# Editing a nanobody against a FecR domain-containing protein

The target was a FecR protein domain-containing protein from Alphaproteobacteria.

Target sequence, possibly a single domain: MGGVQQVLKAAALAVALAWSAAVGPAQADDRLIGTVKTAEGEVALVRGNATLAAAVGDDVQLHDRLRTGSDGSVGVTLNDGTLISLGPNSLFEFSEFEYAPQRGAFGFLGTIDGGTMLYSSGKVGKLAPDRTRIKTPISVIAVRGTRFAVGLPAAAGN

Starting nanobody, numbered sequentially rather than by an antibody scheme: QLQLVESGGGLVQAGGSMRLSCAASRNVVNYDMGWHRQAPGKQRELVAKILVGIISYADSVKGRFTISRDNTKNTVYLQMNSLKVEDTAVYYCAALRGLKGGTYWGQGTQVTVSS

The predicted pose of the binder on its target:
């Protein structure tokens, strides 16, 4: 009865729909810029109109935002080795990231709207420090050196 | 294994109110918690979800339903006011964490709104 197994394959496809609709269609792999390395407490990953609880191993895409609660912290490793850590009550966006050594294209812009972050340089920061910046509500800061810390009032809406 | 158990469903007249509860078997503070519903012959749809104080509702229930959570009791609530016959469905509690994580579902609780 080969036809029964083919029908069962089609029916199994319908059962797998439940939660993926809340996140929306995933972008292709060439849009991935890094990975969640640590996640403690309340951490939300906001992608377009979707919000989900972040977990270690989750892929990070350009323009993703991370929001941490009062007990939350998160660490992300970007594809060039850049480390971004957020403390509690933070809101951060990966606004720009280019790491394409074969094309000579490098850049990083992180936007923090509140809370705390620690930046540790990767290859983009080492090879193109003048294209490595952190944007705050009041300024854009060129990152110099291997580590950089930002402390702001808690993100709005916390 | 995380287990979710819904309670509070039943029969209610249109215009009435009802509160659903979802008890989790362990701490769910770092989970995206939500309520879904499935009316007969329809696909399951998201009703409300809550994560890090970010709350979202389906358009059809905004202003009438309120999701909340009590992390000390590992419980998520759905307060349903101004109920309509169209709200008749089986309501499921769901918990999700991570892009690759599976969804934990409760068994569901029937809500029936009579005219």
């Amino acid at each position: 009865m080969g036809g029964v197994q083919q029908v069962l394959k089609a029916a199994a496809l319908a059962v797998a729909l439940a939660w993926s609709a809340a996140v929306g269609p995933a972008q292709a792999d060439d849009r991935l810029i890094g990975t969640v390395k640590t996640a403690e407490g309340e951490v939300a990953l906001v992608r377009g109109n979707a919000t989900l609880a972040a977990a270690v191993g989750d892929d990070v895409q350009l323009h993703d935002r991370l929001r941490t609660g009062s007990d939350g912290s998160v660490g992300v490793t970007l594809n060039d080795g850049t480390l971004i850590s957020l403390g509690p009550n933070s809101l951060f966006e990966f606004s720009e990231f280019e790491y394409a050594p074969q094309r000579g294209a490098f850049g990083f812009l992180g936007t923090i709207d509140g809370g705390t972050m620690l930046y540790s340089s990767g290859k983009v920061g080492k090879l193109a420090p003048d294209r490595t910046r952190i944007k705050t509500p009041i300024s854009v800061i060129a990152v110099r050196g291997t580590r950089f810390a930002v402390g702001l009032p808690a993100a709005a809406g916390n | 294994q995380l287990q979710l158990v819904e309670s509070g469903g039943g029969l209610v007249q249109a215009g009435g109110s009802m509160r659903l509860s979802c008890a989790a078997s362990r701490n769910v503070v770092n989970y995206d918690m939500g309520w879904h519903r499935q009316a007969p012959g329809k696909q399951r749809e998201l009703v409300a979800k809550i994560l890090v104080g970010i709350i979202s509702y389906a358009d059809s229930v905004k202003g009438r339903f309120t999701i909340s959570r009590d992390n000390t009791k590992n419980t998520v609530y759905l307060q349903m006011n101004s109920l309509k016959v169209e709200d008749t469905a089986v309501y499921y509690c769901a918990a999700l964490r991570g892009l690759k994580g599976g969804t934990y579902w409760g068994q569901g609780t029937q809500v029936t709104v009579s005219s």

Structures and outcomes alike were computed, so each ranking reflects a predicted interface and not an assay.

## Step 1: N30R

The nanobody's N30, in CDR1, only grazed the target's G41 and A53. With arginine there, the design ranked worse than the starting sequence, which remained the template, the best design so far and the basis for the next edit. The variant could not be placed reliably on the target. A long, charged side chain may have been awkward here, but such faint original contacts explained little.

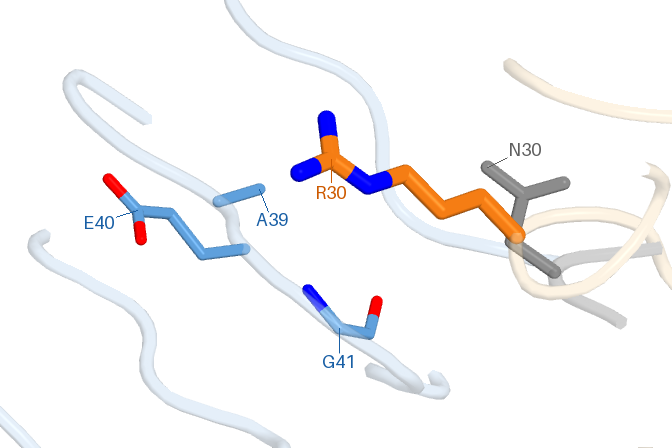
N30R near target A39, E40 and G41, with the old side chain in gray, the new one in orange and target residues in blue. Each close-up shows one of several predicted models, with close polar atoms joined by dashes; a bond that most other predictions lack is treated as absent in the text.

## Step 2: G98M

In CDR3, G98 formed a main-chain hydrogen bond with the backbone of target A53. Methionine ranked worse and was dropped, and no dependable model of the complex emerged. Glycine allows close approaches and backbone angles that other residues resist, so adding a side chain probably disturbed this pairing.

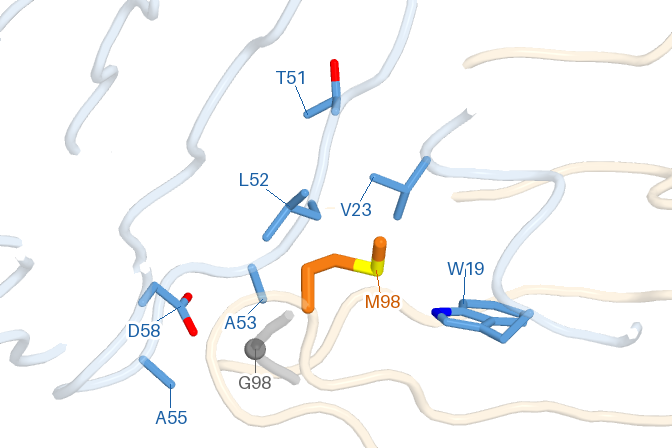
G98M laid onto the template's pose, with target residues including L52, A53 and A55.

## Step 3: I54F

I54, in CDR2, rested against the target's R67. The phenylalanine variant ranked about the same, so the template kept its isoleucine. The ring still met R67 and also reached target A44, V46 and T51. Apparently either hydrophobic side chain served, and touching more of the target was not in itself an advantage.

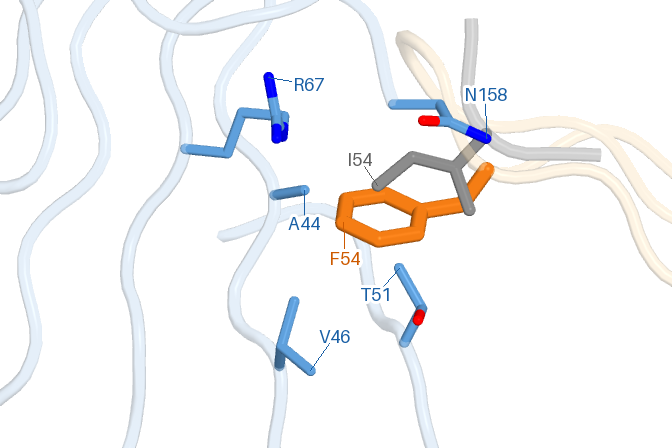
I54F beside target A44, V46, T51 and R67.

## Step 4: R97F

This edit put phenylalanine in place of CDR3's R97, which lay along target A53 and A55. The result ranked worse and was set aside. Its position on the target was uncertain, leaving no new contacts to read. Two alanines might seem to invite a hydrophobic partner, but arginine's flexible stem may have fitted them more easily than a rigid ring.

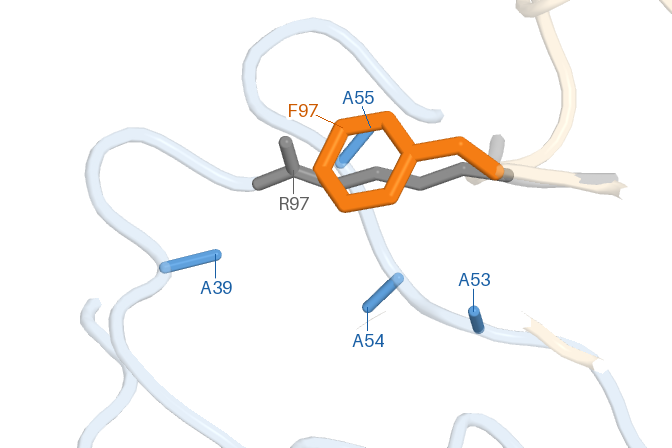
R97F superimposed on the template's pose, near target A53, A54 and A55.

## Step 5: Y31V+D32E

Two CDR1 neighbors changed together: Y31, which brushed target A53, and D32, which sat against target W19. The pair ranked worse, and neither edit was kept. There was no trustworthy complex to inspect. Glutamate would have retained a negative charge beside the tryptophan, while valine might have given the loop less support than tyrosine, but the two effects could not be separated.

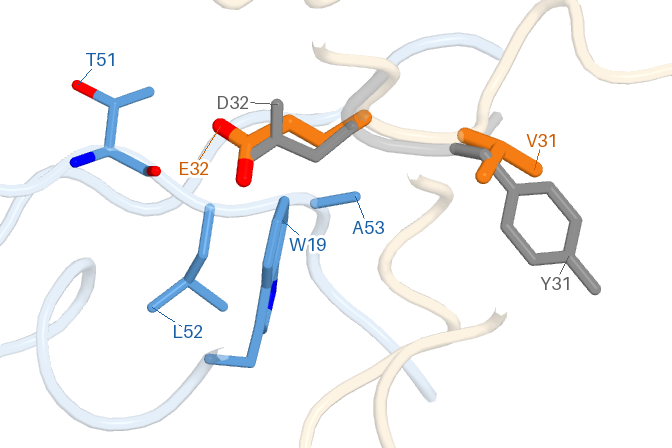
Y31V+D32E laid onto the template's pose, with target W19, T51, L52 and A53.

## Step 6: L51Y

The CDR2 residue L51 nestled among the target's A44, L52 and A53. Swapping it for tyrosine made the design rank worse, so leucine stayed. The prediction no longer settled on a clear arrangement. This small nonpolar patch likely had little room for a larger ring and little to offer its hydroxyl.

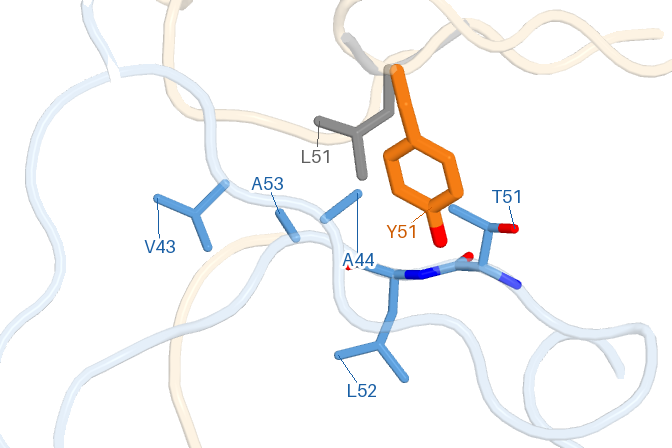
L51Y overlaid on the template's pose, among target V43, A44, T51, L52 and A53.

## Step 7: R97Y

R97, the CDR3 contact for target A53 and A55, was now changed to tyrosine. Like phenylalanine, it ranked worse than the template and was discarded, again with doubtful placement. A polar tip did not rescue the ring, suggesting that arginine's flexibility, its charge or both mattered.

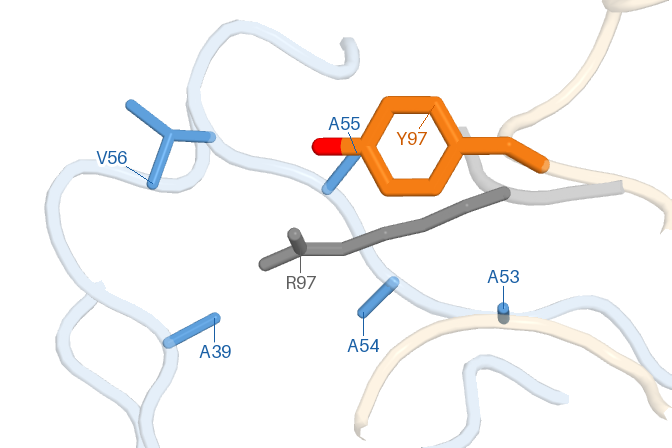
R97Y near target A39, A53, A55 and V56.

## Step 8: D32Y+L99Y

Tyrosine replaced both D32, next to target W19, and L99 in CDR3. That leucine touched target L52, D58 and D59, and its backbone hydrogen-bonded to D58. The double edit ranked worse, leaving the template as it was. Neither tyrosine's contacts could be established. Crowding at either site was plausible, though the blame could not be assigned to one.

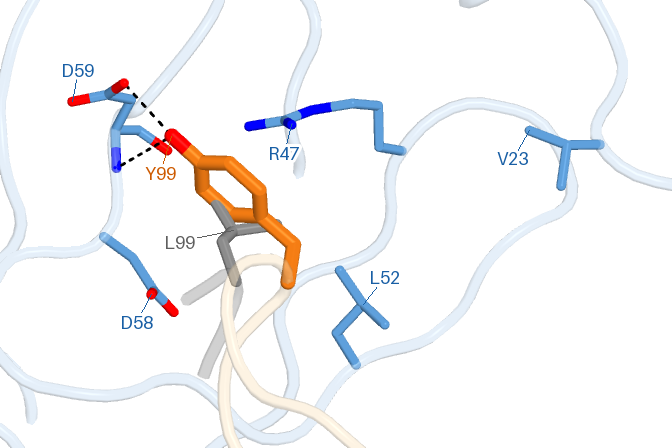
The L99Y edit with target V23, R47, L52, D58 and D59.

## Step 9: L96F

L96, in CDR3, was another of the nanobody residues leaning on target W19. Phenylalanine here ranked worse and was not carried forward. No convincing bound arrangement was found. Aromatic rings can pack well against tryptophan, but only with suitable space and orientation, and this one may have been too bulky.

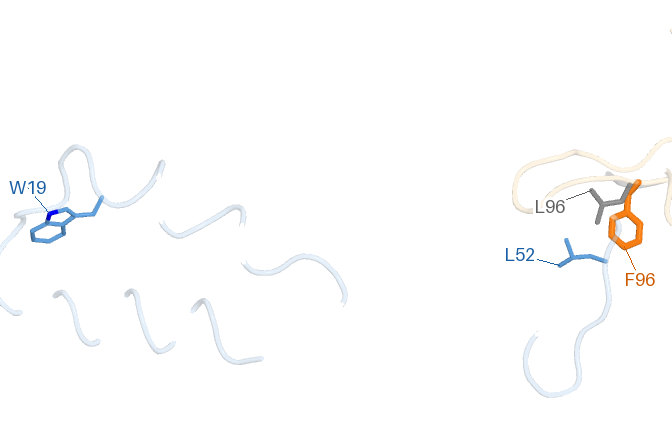
L96F beside target W19 and L52.

## Step 10: L99H

Here L99 alone was edited, at the point where CDR3 met target L52, D58 and D59. The histidine version ranked worse, and the template stood. With the docking unresolved, the reason could only be inferred: a flat, polar ring probably replaced leucine's packing against L52 poorly, even with two aspartates nearby as possible partners.

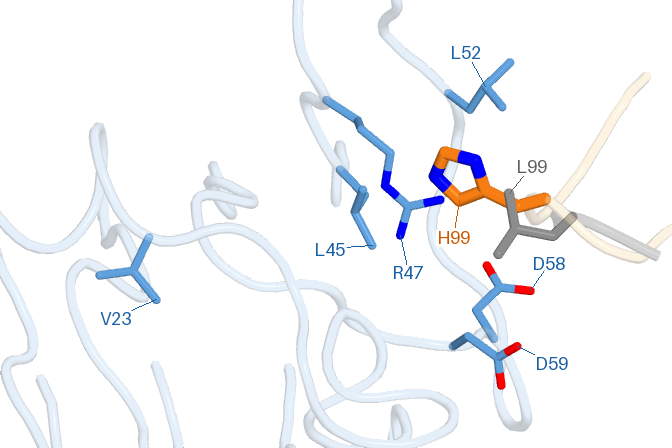
L99H with target residues including R47, L52, D58 and D59.

## Step 11: Y31W+L99P

Y31, in marginal contact with target A53, became tryptophan, while L99, with its side-chain packing and backbone bond to target D58, became proline. Together they ranked worse, and both were dropped. The modelled complex was too uncertain to interpret. Proline restricts the backbone and lacks an amide hydrogen, so it could have broken the bond to D58, although the larger residue at 31 might also have contributed.

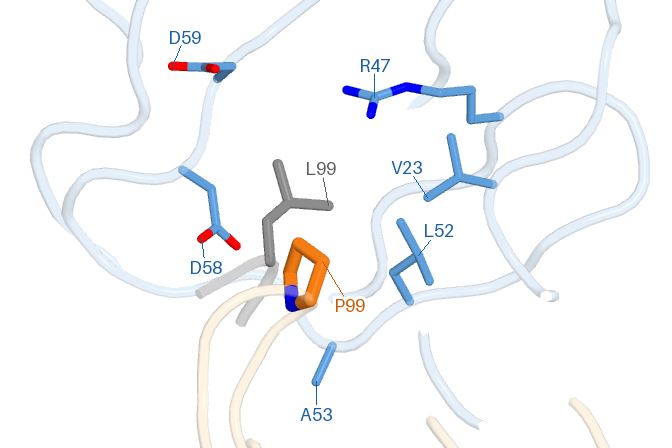
The L99P edit near target L52, A53, D58 and D59.

## Step 12: D32L

D32, the CDR1 aspartate against target W19, was changed on its own to leucine. This design ranked far better and became the template. L32 packed against the same tryptophan, and the nanobody's T103 gained a hydrogen bond to W19 as well.

The likely reason was a better chemical match. Burying a carboxylate against a largely nonpolar indole costs it favorable contact with water, whereas leucine has a similar branched shape and benefits from burial. The earlier glutamate and tyrosine offered charge or extra bulk instead, though neither had been tested alone.

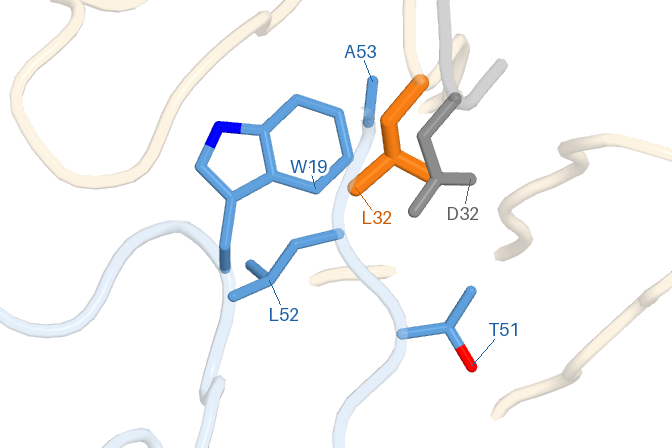
D32L with target W19, T51, L52 and A53.

## Step 13: L96H

On the template carrying L32, histidine replaced CDR3's L96, which also contacted target W19. The edit ranked better and was kept. H96 stayed on W19 and reached target V15 too. Elsewhere, nanobody L46 picked up target A21, while nanobody L51 lost its contact with target T51.

Histidine's ring is smaller and more polar than phenylalanine's and may have fitted the edge of this helical patch more comfortably. Phenylalanine had been tried with D32 still present, however, so the comparison was imperfect.

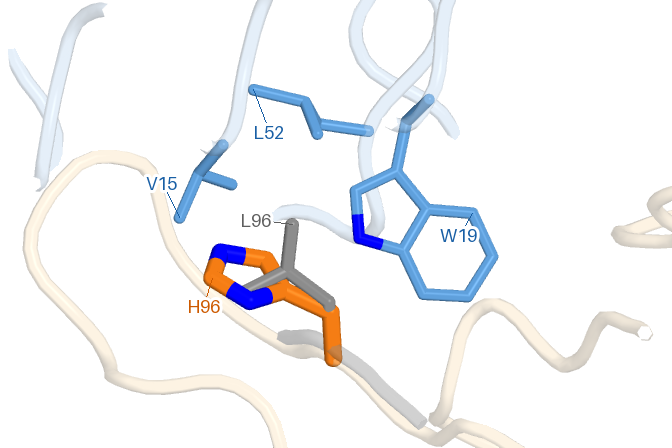
L96H alongside target V15, W19 and L52.

## Step 14: V52A

In the current template, CDR2's V52 made a backbone hydrogen bond to target E42 and touched E42, V43, R67 and T68. Trimmed to alanine, the design ranked better and took over as the template.

A52 preserved the hydrogen bond and the packing against E42 and R67, giving up V43 and T68. Other nanobody contacts shifted: V29 moved from target E42 to G41, L51 gained E42, L32 gained target T51, and L46 let go of target W19 and S20. The smaller side chain perhaps allowed the loops to settle more easily against the target.

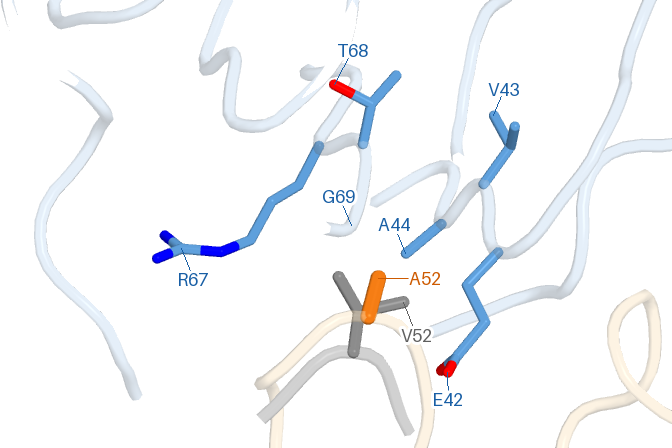
V52A among target E42, V43, R67 and T68.

## Step 15: V29N+G102P

V29, in CDR1, lay against target G41, whereas G102, in CDR3, had no consistent contact with the target. With asparagine and proline in their places, the variant ranked better, and both edits entered the template. N29 kept the G41 contact and added a hydrogen bond to target D71, while P102 still had no stable partner.

An amide plausibly suited this acidic neighborhood, and proline may have stiffened CDR3 in a useful shape. Because the edits arrived together, neither could be credited alone.

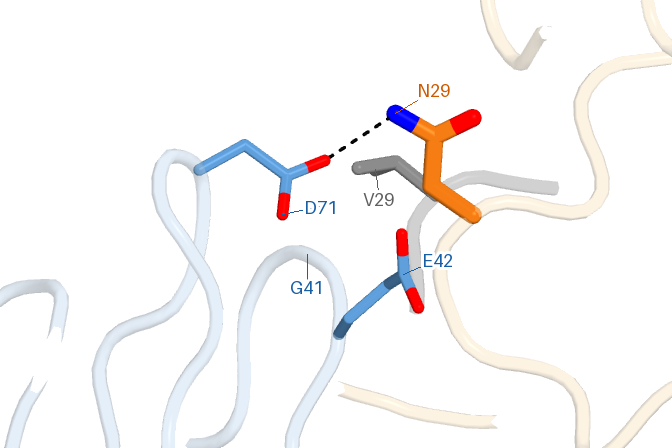
The V29N edit with target G41, E42 and D71.

## Step 16: L32V

The CDR1 leucine at 32, resting on target W19, was shortened to valine. That ranked worse, so the template retained L32. V32 contacted target L52 and A53 instead of the tryptophan, and the nanobody's H36, A94 and H96 all lost W19 too. Being nonpolar was apparently not enough: leucine's extra reach seemed to help hold the whole cluster around the indole.

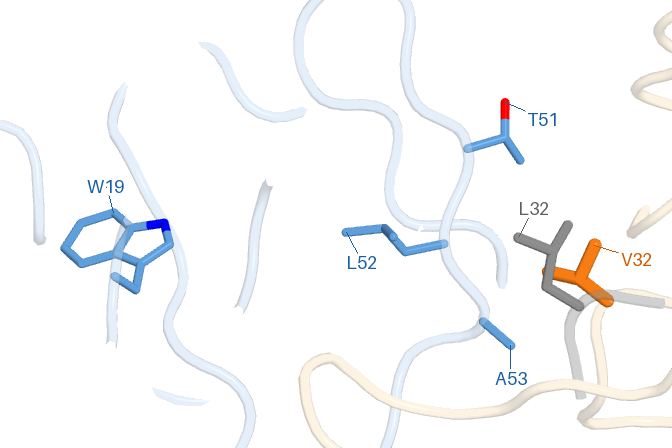
L32V near target W19, T51, L52 and A53.

## The design with V29N+D32L+V52A+L96H+G102P

The best design overall came from step 15. It ranked far better than the starting nanobody, and its interface was predicted with confidence.

Final sequence: QLQLVESGGGLVQAGGSMRLSCAASRNVNNYLMGWHRQAPGKQRELVAKILAGIISYADSVKGRFTISRDNTKNTVYLQMNSLKVEDTAVYYCAAHRGLKGPTYWGQGTQVTVSS

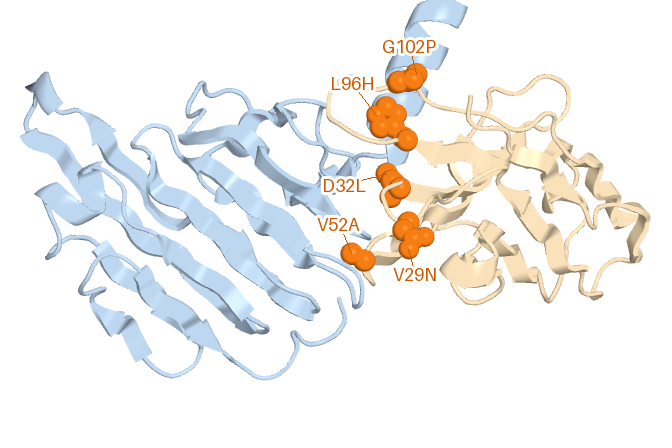
The whole final complex, with the target in pale blue, the nanobody in pale orange and the side chains that differ from the start as orange spheres.

## What this target wants from a binder

Above all, the predictions favored a snug, largely nonpolar setting for target W19, which was contacted by the nanobody's L32, H36, K49, A94 and H96. Leucine at 32 gave the largest gain and outranked both charged aspartate and shorter valine. At 96, histidine ranked better than leucine, while phenylalanine, on an earlier template, ranked worse.

Around target G41 to A44, the favored nanobody residues were modest in size: leucine at 51 and alanine at 52, whose backbone bonded to target E42. The framework also engaged E42, through a salt bridge from R69 and a hydrogen bond from N71. Position 54 accepted isoleucine or phenylalanine against target R67. Asparagine at 29 reached target D71, though it was only tested together with proline at 102.

Along target L52 to D59, the predictions favored leaving the CDR3 stretch intact: flexible arginine at 97, glycine at 98 for the backbone pairing, and leucine at 99. The changes to avoid were aromatic rings at 51 or 97, methionine at 98 and histidine at 99. Tyrosine or proline at 99 and substitutions at 31 were suspect only from paired edits, and arginine at 30 was disfavored for no clear reason. Overall, matching a side chain's size and polarity to its patch did more for predicted binding than adding bulk.